# A minibinder against a DUF2794 domain: loop, strand and helix

The starting design is a 63-residue minibinder directed at a DUF2794 domain-containing protein from Pseudomonadota.

Target sequence: MSESETPQSQQAGGVIAFPSPAKTPTVTFDRRELAELLNLYGRMVALGEWRDYAIDFLKDKAQFSVYRRSSEVPLYRFVKDPALAKRQGAYSVVAATGLVLKRGPDLSRVLRVVDKRLSVVS

Starting binder sequence: EIRRLPGLGSRRHRFKDADQMKEIFDLVLKVFAKYGLIKSDEEYRAAKEELERKYEEFLAEEQ

Backbone model:
């Protein structure tokens, strides 16, 4: 009576949804990029401006999201998109509204758009 | 009463790279100590243990 066997859910054919990380390229942040992002994050947390972060490594981009409150959409998203490197630059800052606030090839300079208090004062 | 540290562990990660996750958590600890969010060796150890638990949860989530 146990003939109701579920179909095998093995997905085959070279397009397996979860290949090894070495075979499916994703866009990542390297160590320098992570250090810049996390230093900004830590400084803004110490100032009481940000409370949480999220990181996504996707097929076409990497993004670092920051939150003012746990239940809101991201306050900003910091995006690395290599396809844009030859155009306006791979890095961008996107506001909660979806507006691109700054784009460019130099992450440090792009991040200054949200770190205006410190860079303007000095 | 002791306040929890905001944003110590990331809210979400969508990637499966254990070495990268450890690198991120190591950087977060160092940055939080640098900016005074972690103020003692005891707080540092507690934060590290919390991140290790979150790392274990990250690994268990997918496999």
């Amino acid at each position: 009576m146990s003939e109701s066997e579920t179909p095998q859910s093995q997905q085959a054919g070279g397009v397996i949804a979860f290949p090894s990380p070495a075979k499916t390229p994703t866009v990542t942040f390297d160590r320098r990029e992570l250090a810049e992002l996390l230093n900004l994050y830590g400084r803004m947390v110490a100032l009481g401006e940000w409370r949480d972060y999220a990181i996504d490594f996707l097929k076409d981009k990497a993004q670092f999201s920051v939150y003012r409150r746990s239940s809101e959409v991201p306050l900003y998203r910091f995006v690395k998109d290599p396809a844009l490197a030859k155009r306006q630059g791979a890095y961008s800052v996107v506001a909660a509204t979806g507006l691109v606030l700054k784009r460019g090839p130099d992450l440090s300079r792009v991040l200054r758009v949200v770190d205006k208090r410190l860079s303007v004062v000095s | 009463e002791i306040r929890r540290l905001p944003g110590l562990g990331s809210r979400r990660h969508r990637f499966k790279d254990a070495d990268q996750m450890k690198e991120i958590f190591d950087l977060v600890l160092k940055v939080f100590a640098k900016y005074g969010l972690i103020k003692s060796d005891e707080e540092y150890r507690a934060a590290k243990e919390e991140l290790e638990r979150k790392y274990e949860e990250f690994l268990a989530e997918e496999q």

All structures and outcomes described here are predictions from models, and none has been tested by experiment.

The binder's N-terminal loop runs along a target strand, pairing backbone to backbone through G7 with target R51 and through R14 with target I55 and F57. Its first helix lies against a target helix, where binder I24, L27, V28 and V31 cover target L34 and L38. Binder E23 forms a salt bridge with target R31 at one end of this patch, while binder F32, Y35 and L37 meet the target between N39 and A46.

Each round makes substitutions in the best design so far, called the reference.

## The loop and the far end of the helix

In round 1, S10->P with R11->K yields a binder predicted to grip the target more firmly than the starting design. Where S10 only grazes target D52, P10 rests against target Y53. K11 keeps the arginine's packing on target D52 and Y67 and adds backbone pairing with Y53. Proline restricts the backbone and may hold the loop in a shape suited to this pairing, though either substitution could be responsible. Both carry forward.

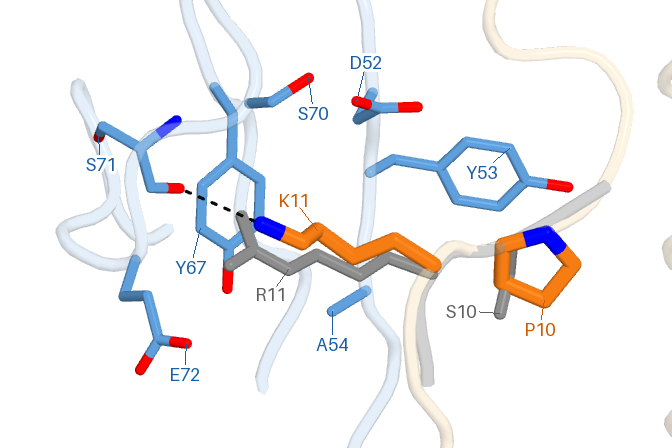
S10->P and R11->K beside target D52, Y53 and Y67, with old side chains gray, new ones orange and target residues blue. In every panel, a dashed line is a polar contact in that particular model; the discussion ignores those that don't recur across predictions.

Relative to the new reference, R14->Y with L37->F in round 2 is predicted to strongly disfavor complex formation. Y14 still lies against target D56 but loses the arginine's salt bridge to it and the backbone pairing with target F57. F37 covers target V45 and A46 as leucine does. The visible losses are in the loop, although the larger ring at 37 may also fit poorly.

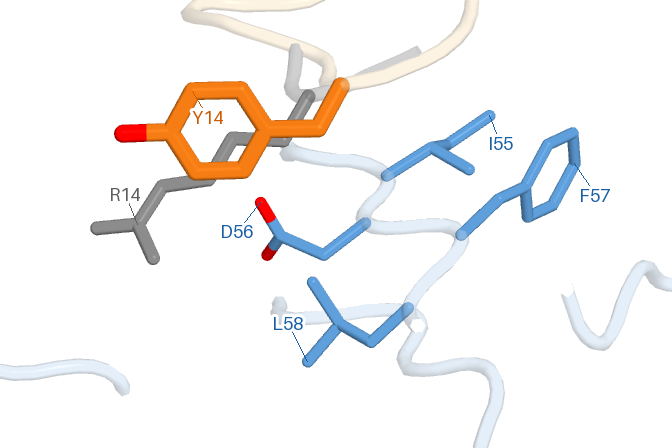
R14->Y beside target I55, D56 and F57.

The F32->E, L37->S form of round 3 is expected to grip far less tightly than the reference, in which F32 packs against target Y41 and L37 against target V45 and A46. The variant cannot be placed reliably, so its contacts are unknown. A charge and a small hydroxyl are plausibly poor replacements for this nonpolar cover.

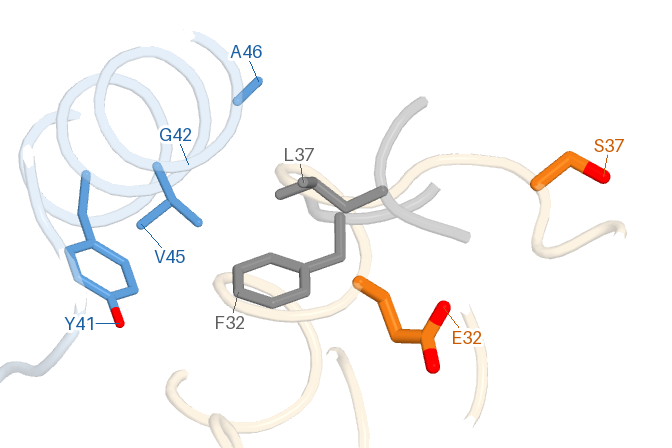
F32->E and L37->S laid onto the reference pose, near target Y41, V45 and A46.

## The two ends of the first helix

In round 4, H13->M with Q20->L gives a binder modelled to hold the target more firmly than the reference. Q20 packs only against target F57, whereas L20 also reaches target R31 and L34. M13, like the histidine, just brushes target I55. Binder L27 loses contact with target L34, but the broader nonpolar packing at 20 may outweigh this. Both substitutions join the reference.

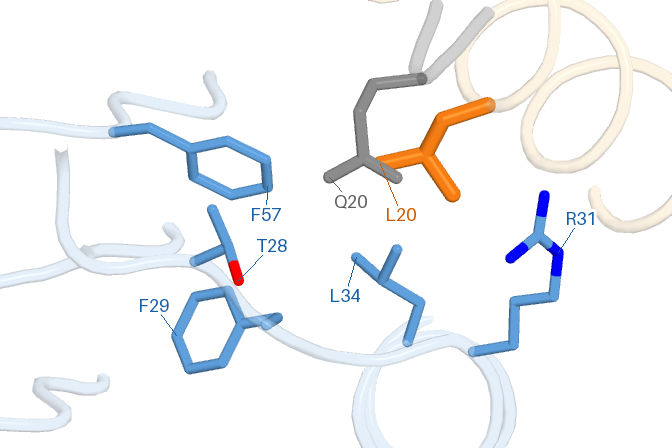
Q20->L among target R31, L34 and F57.

Against this reference, L8->F with Y35->W in round 5 is predicted to disfavor binding. The backbone of L8 hydrogen-bonds to target Y53, which F8 scarcely reaches. W35 keeps the tyrosine's packing on target N39, G42 and R43 and still bonds to N39, but no longer to R43. Either larger ring could account for the decline.

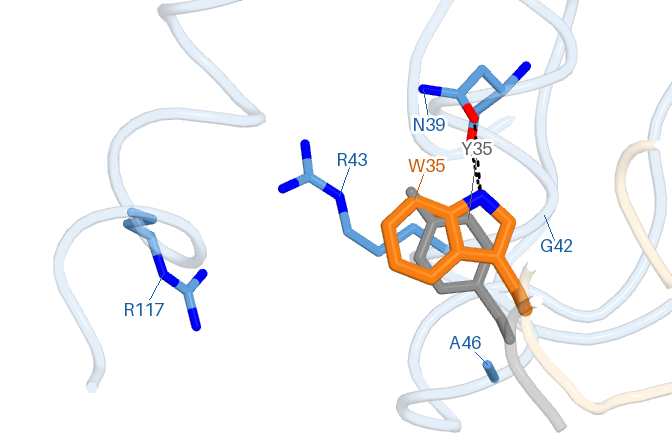
Y35->W beside target N39, G42 and R43.

## The loop around target Y53

The L8->G, P10->I form of round 6 has a much looser predicted grip than the reference. Both original residues engage target Y53, L8 through its backbone and P10 by packing, and no dependable placement emerges once they are replaced. Adding glycine while removing proline may leave the loop too flexible to settle on the strand.

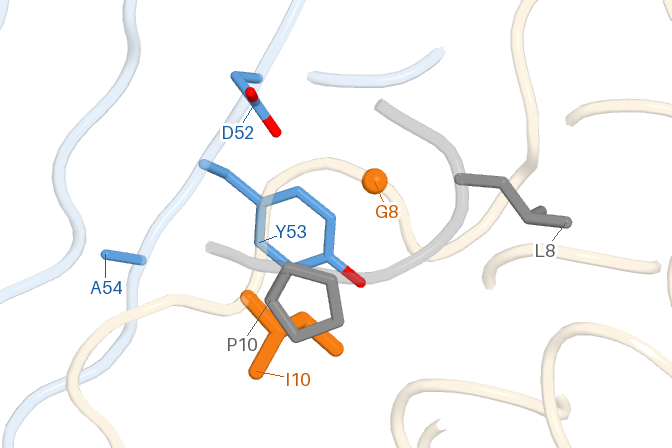
L8->G and P10->I laid onto the reference pose, near target D52, Y53 and A54.

In round 7, G7->W with P10->L yields a binder expected to grip less firmly than the reference. The backbone of G7 bonds to target Y41 and R51, whereas W7 finds no lasting contact. L10 still packs on target Y53, but the loop rearranges, and binder G9 bonds to Y53 in place of L8. Glycine probably permits a close approach that tryptophan cannot make.

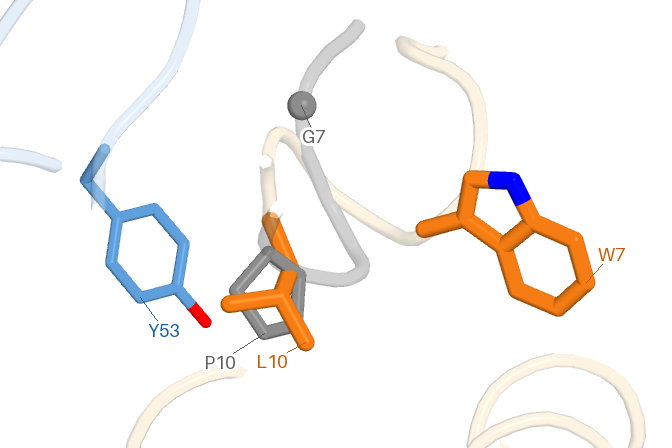
G7->W and P10->L near target Y53, with the reference binder laid onto the new pose.

Compared with the reference, L8->M with R12->I in round 8 is computed to disfavor the complex. M8 preserves the backbone bond to target Y53. I12 keeps the backbone pairing with target I55 but gives up the arginine's packing on target A54 and its salt bridge with D56. These losses are the likelier cause, even though binder R14 picks up a bridge to D56.

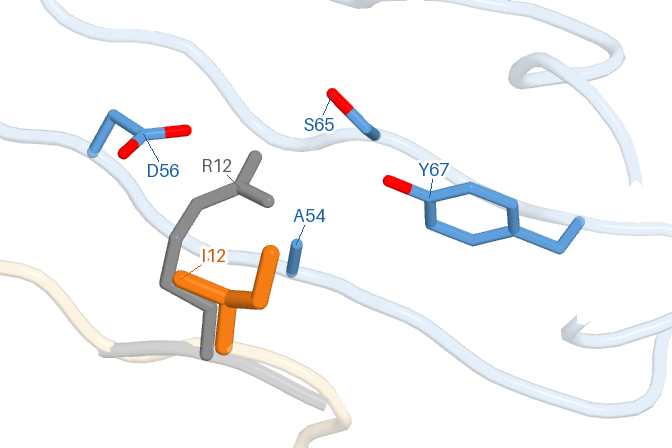
R12->I beside target A54, D56 and Y67.

The P10->S, F25->L form of round 9 is predicted to grip less tightly than the reference. S10 still packs against target Y53, and position 25 only skims it with either side chain. Binder L8, however, loses its backbone bond to Y53, which supports the inference that proline helps by shaping the neighboring loop.

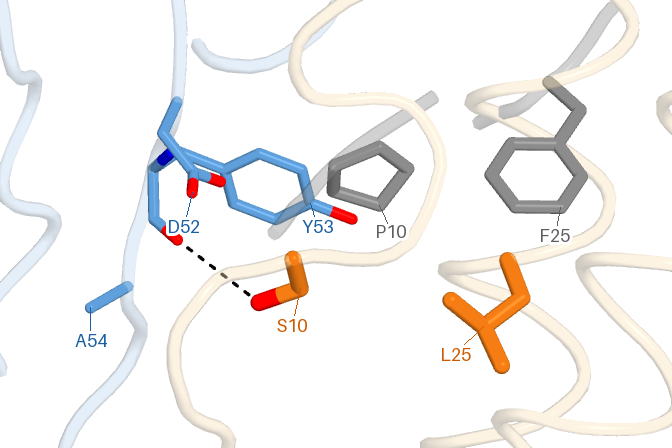
P10->S and F25->L near target D52, Y53 and A54.

In round 10, L8->F with K34->R produces a weaker modelled hold than the reference has. R34 hydrogen-bonds to target N39 just as lysine does. F8 again lacks the backbone bond to target Y53, and binder K11 stops packing on target D52. The recurrence casts suspicion on F8, although it is never tested alone.

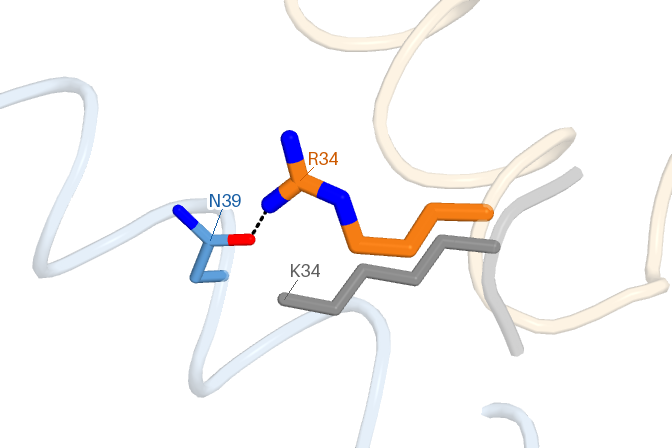
K34->R beside target N39.

## The target strand and the polar rim

Relative to the reference, R14->N with Y55->L in round 11 is predicted to favor complex formation. N14 retains the backbone pairing with target I55 and the packing on D56, and it still hydrogen-bonds to the backbone of target F57, though no longer through its own backbone. Binder position 55, in the second helix, makes no steady target contact before or after. The contacts do not clearly explain the gain. Both substitutions carry forward.

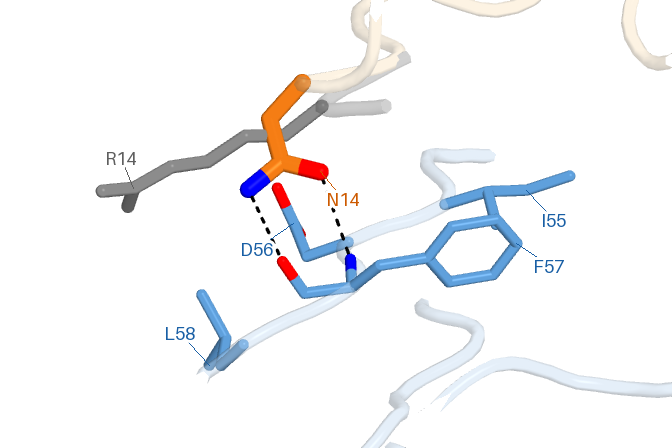
R14->N beside target I55, D56 and F57.

The E23->L, Y35->N form of round 12 is expected to grip about as tightly as the updated reference. L23 keeps the packing on target R31 without the salt bridge. N35 stays against target G42 and R43 but loses the tyrosine's contacts with N39. Binder L27 regains target L34, perhaps offsetting these losses. The reference stands.

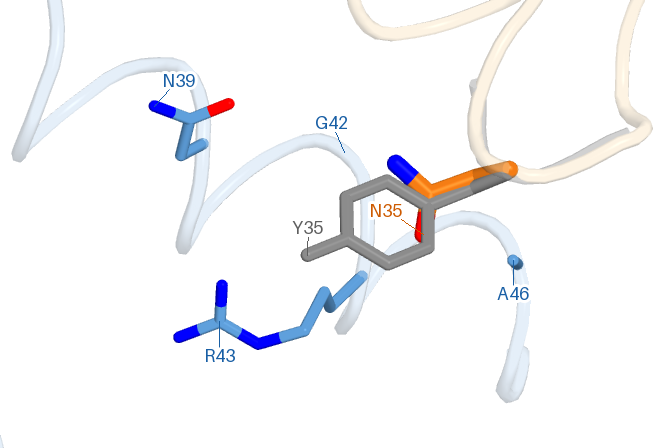
Y35->N beside target N39, G42 and R43.

In round 13, P10->D with V28->T yields a binder predicted to grip far less firmly than the reference. D10 leaves target Y53 and bonds to target S70, but sits near the like charge of D52. T28 trades packing on target L38 for a hydrogen bond to Y53. Binder G7, L8 and K11 all lose backbone bonds to the strand, suggesting that repulsion and the loss of proline dislodge the loop.

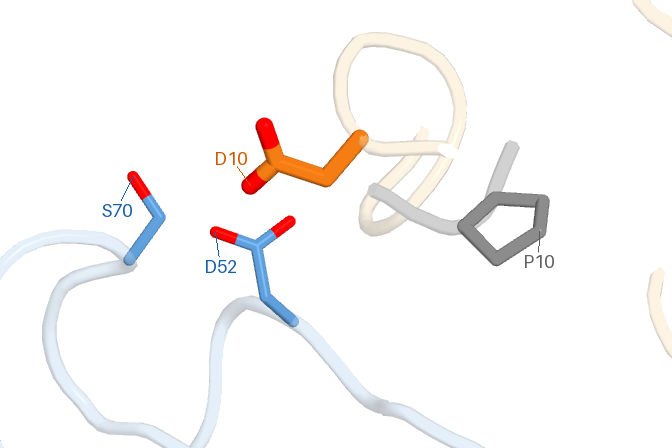
P10->D near target D52 and S70, with the reference binder laid onto the new pose.

Set against the reference, F15->W with F25->Y in round 14 is computed to disfavor binding sharply. W15 covers target I55 and F57 as phenylalanine does and adds a bond to the I55 backbone, while Y25 loses a faint contact with target Y53. Meanwhile, target I55 loses its pairing with binder N14 and its packing with binder I24. The larger indole may be displacing its neighbors.

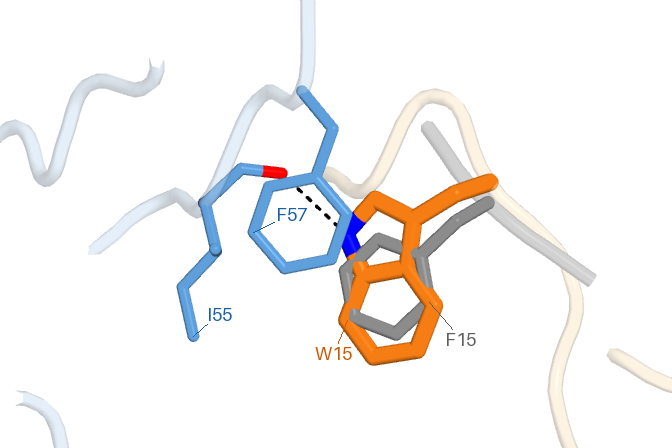
F15->W against target I55 and F57.

The K11->Q, Y35->N form of round 15 is modelled to grip about as tightly as the reference, which is retained. Q11 keeps the lysine's packing and its pairing with target Y53, dropping a bond to target S70 and adding one to D52. N35 again gives up target N39. Neither a positive charge at 11 nor a ring at 35 appears essential.

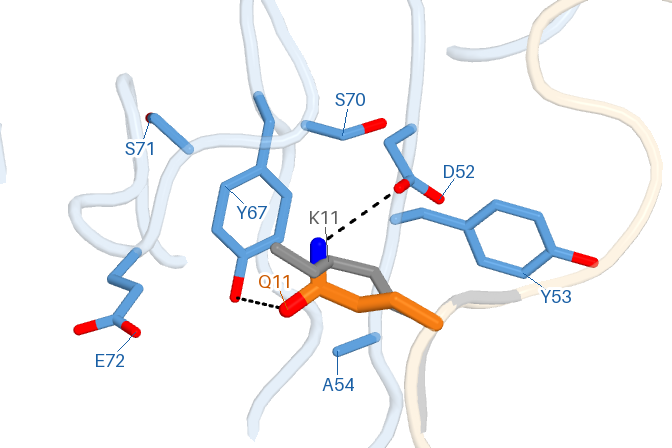
K11->Q among target D52, Y53, Y67 and S70.

In round 16, P10->I with E23->R gives a far weaker predicted grip than the reference, where P10 packs on target Y53 and E23 bridges to target R31. The variant has no trustworthy bound arrangement. Arginine at 23 would face a like charge, and isoleucine at 10 may unsettle the loop, as its presence in round 6 also suggests.

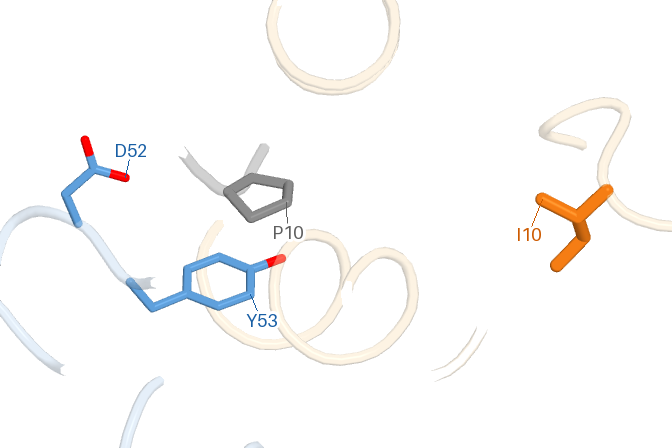
P10->I laid onto the reference pose, near target D52 and Y53.

Relative to the reference, K11->P with Y35->D in round 17 is predicted to greatly disfavor the complex. P11 packs on target Y53 and I55 but loses the lysine's backbone bonds, probably in part because proline has no amide hydrogen. The loop slips, so that binder R12 pairs with Y53 while G7 and L8 lose their bonds to the strand. D35 gives up the tyrosine's packing and only grazes target N39.

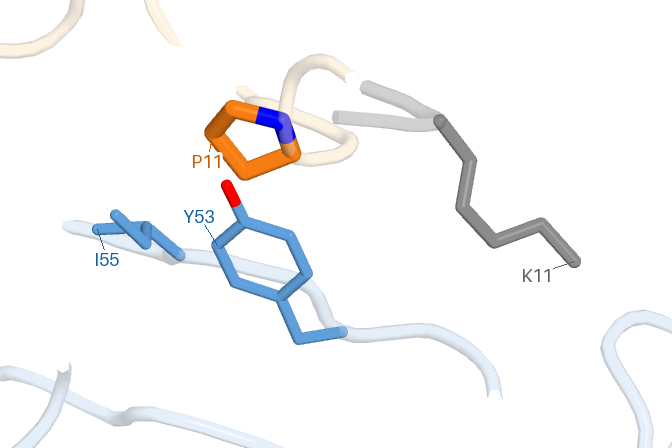
K11->P near target Y53 and I55, with the reference binder laid onto the new pose.

## The middle of the first helix

The F25->I, L27->A form of round 18 is expected to grip less tightly than the reference. L27 packs against target L38, which alanine hardly reaches, and I25 loses the phenylalanine's glancing contact with target Y53. Thinner packing between the helices is a likely cause, though position 25 may also support the binder's own fold.

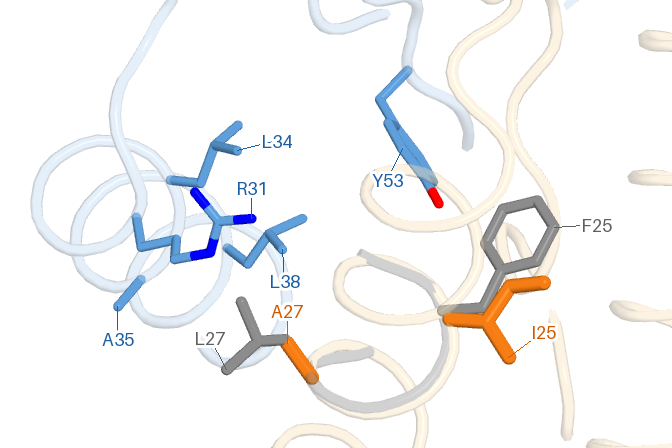
F25->I and L27->A near target L34, L38 and Y53.

## The interface as a whole

The best design is the reference set in round 11, carrying S10->P, R11->K, H13->M, R14->N, Q20->L and Y55->L. It is predicted to bind far better than the starting design, and its interface is modelled with confidence.

Final binder sequence: EIRRLPGLGPKRMNFKDADLMKEIFDLVLKVFAKYGLIKSDEEYRAAKEELERKLEEFLAEEQ

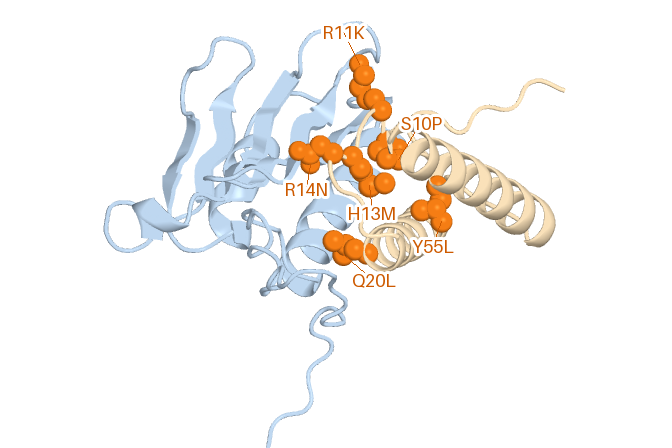
The final complex, with the target pale blue, the binder pale orange and side chains that differ from the start as orange spheres.

Because substitutions come in pairs, preferences at single positions remain inferences. Along the target strand from R51 to F57, the predictions favor a binder loop that keeps its backbone bonds in register: glycine at 7, leucine at 8, proline at 10, lysine or glutamine at 11, and arginine at 12 facing target D56. Asparagine suits position 14, and phenylalanine at 15 covers target I55 and F57.

Against the target helix, they favor aliphatic side chains at binder positions 20, 24, 27, 28 and 31, with F32 and L37 extending the nonpolar surface. The rim seems more tolerant, accepting leucine at 23 and asparagine at 35 in the pairs tried.

The predictions weigh against larger aromatic rings at 7, 8, 14 and 15, the loss of proline at 10 or its introduction at 11, like charges facing target D52 or R31, and small or polar replacements in the nonpolar face.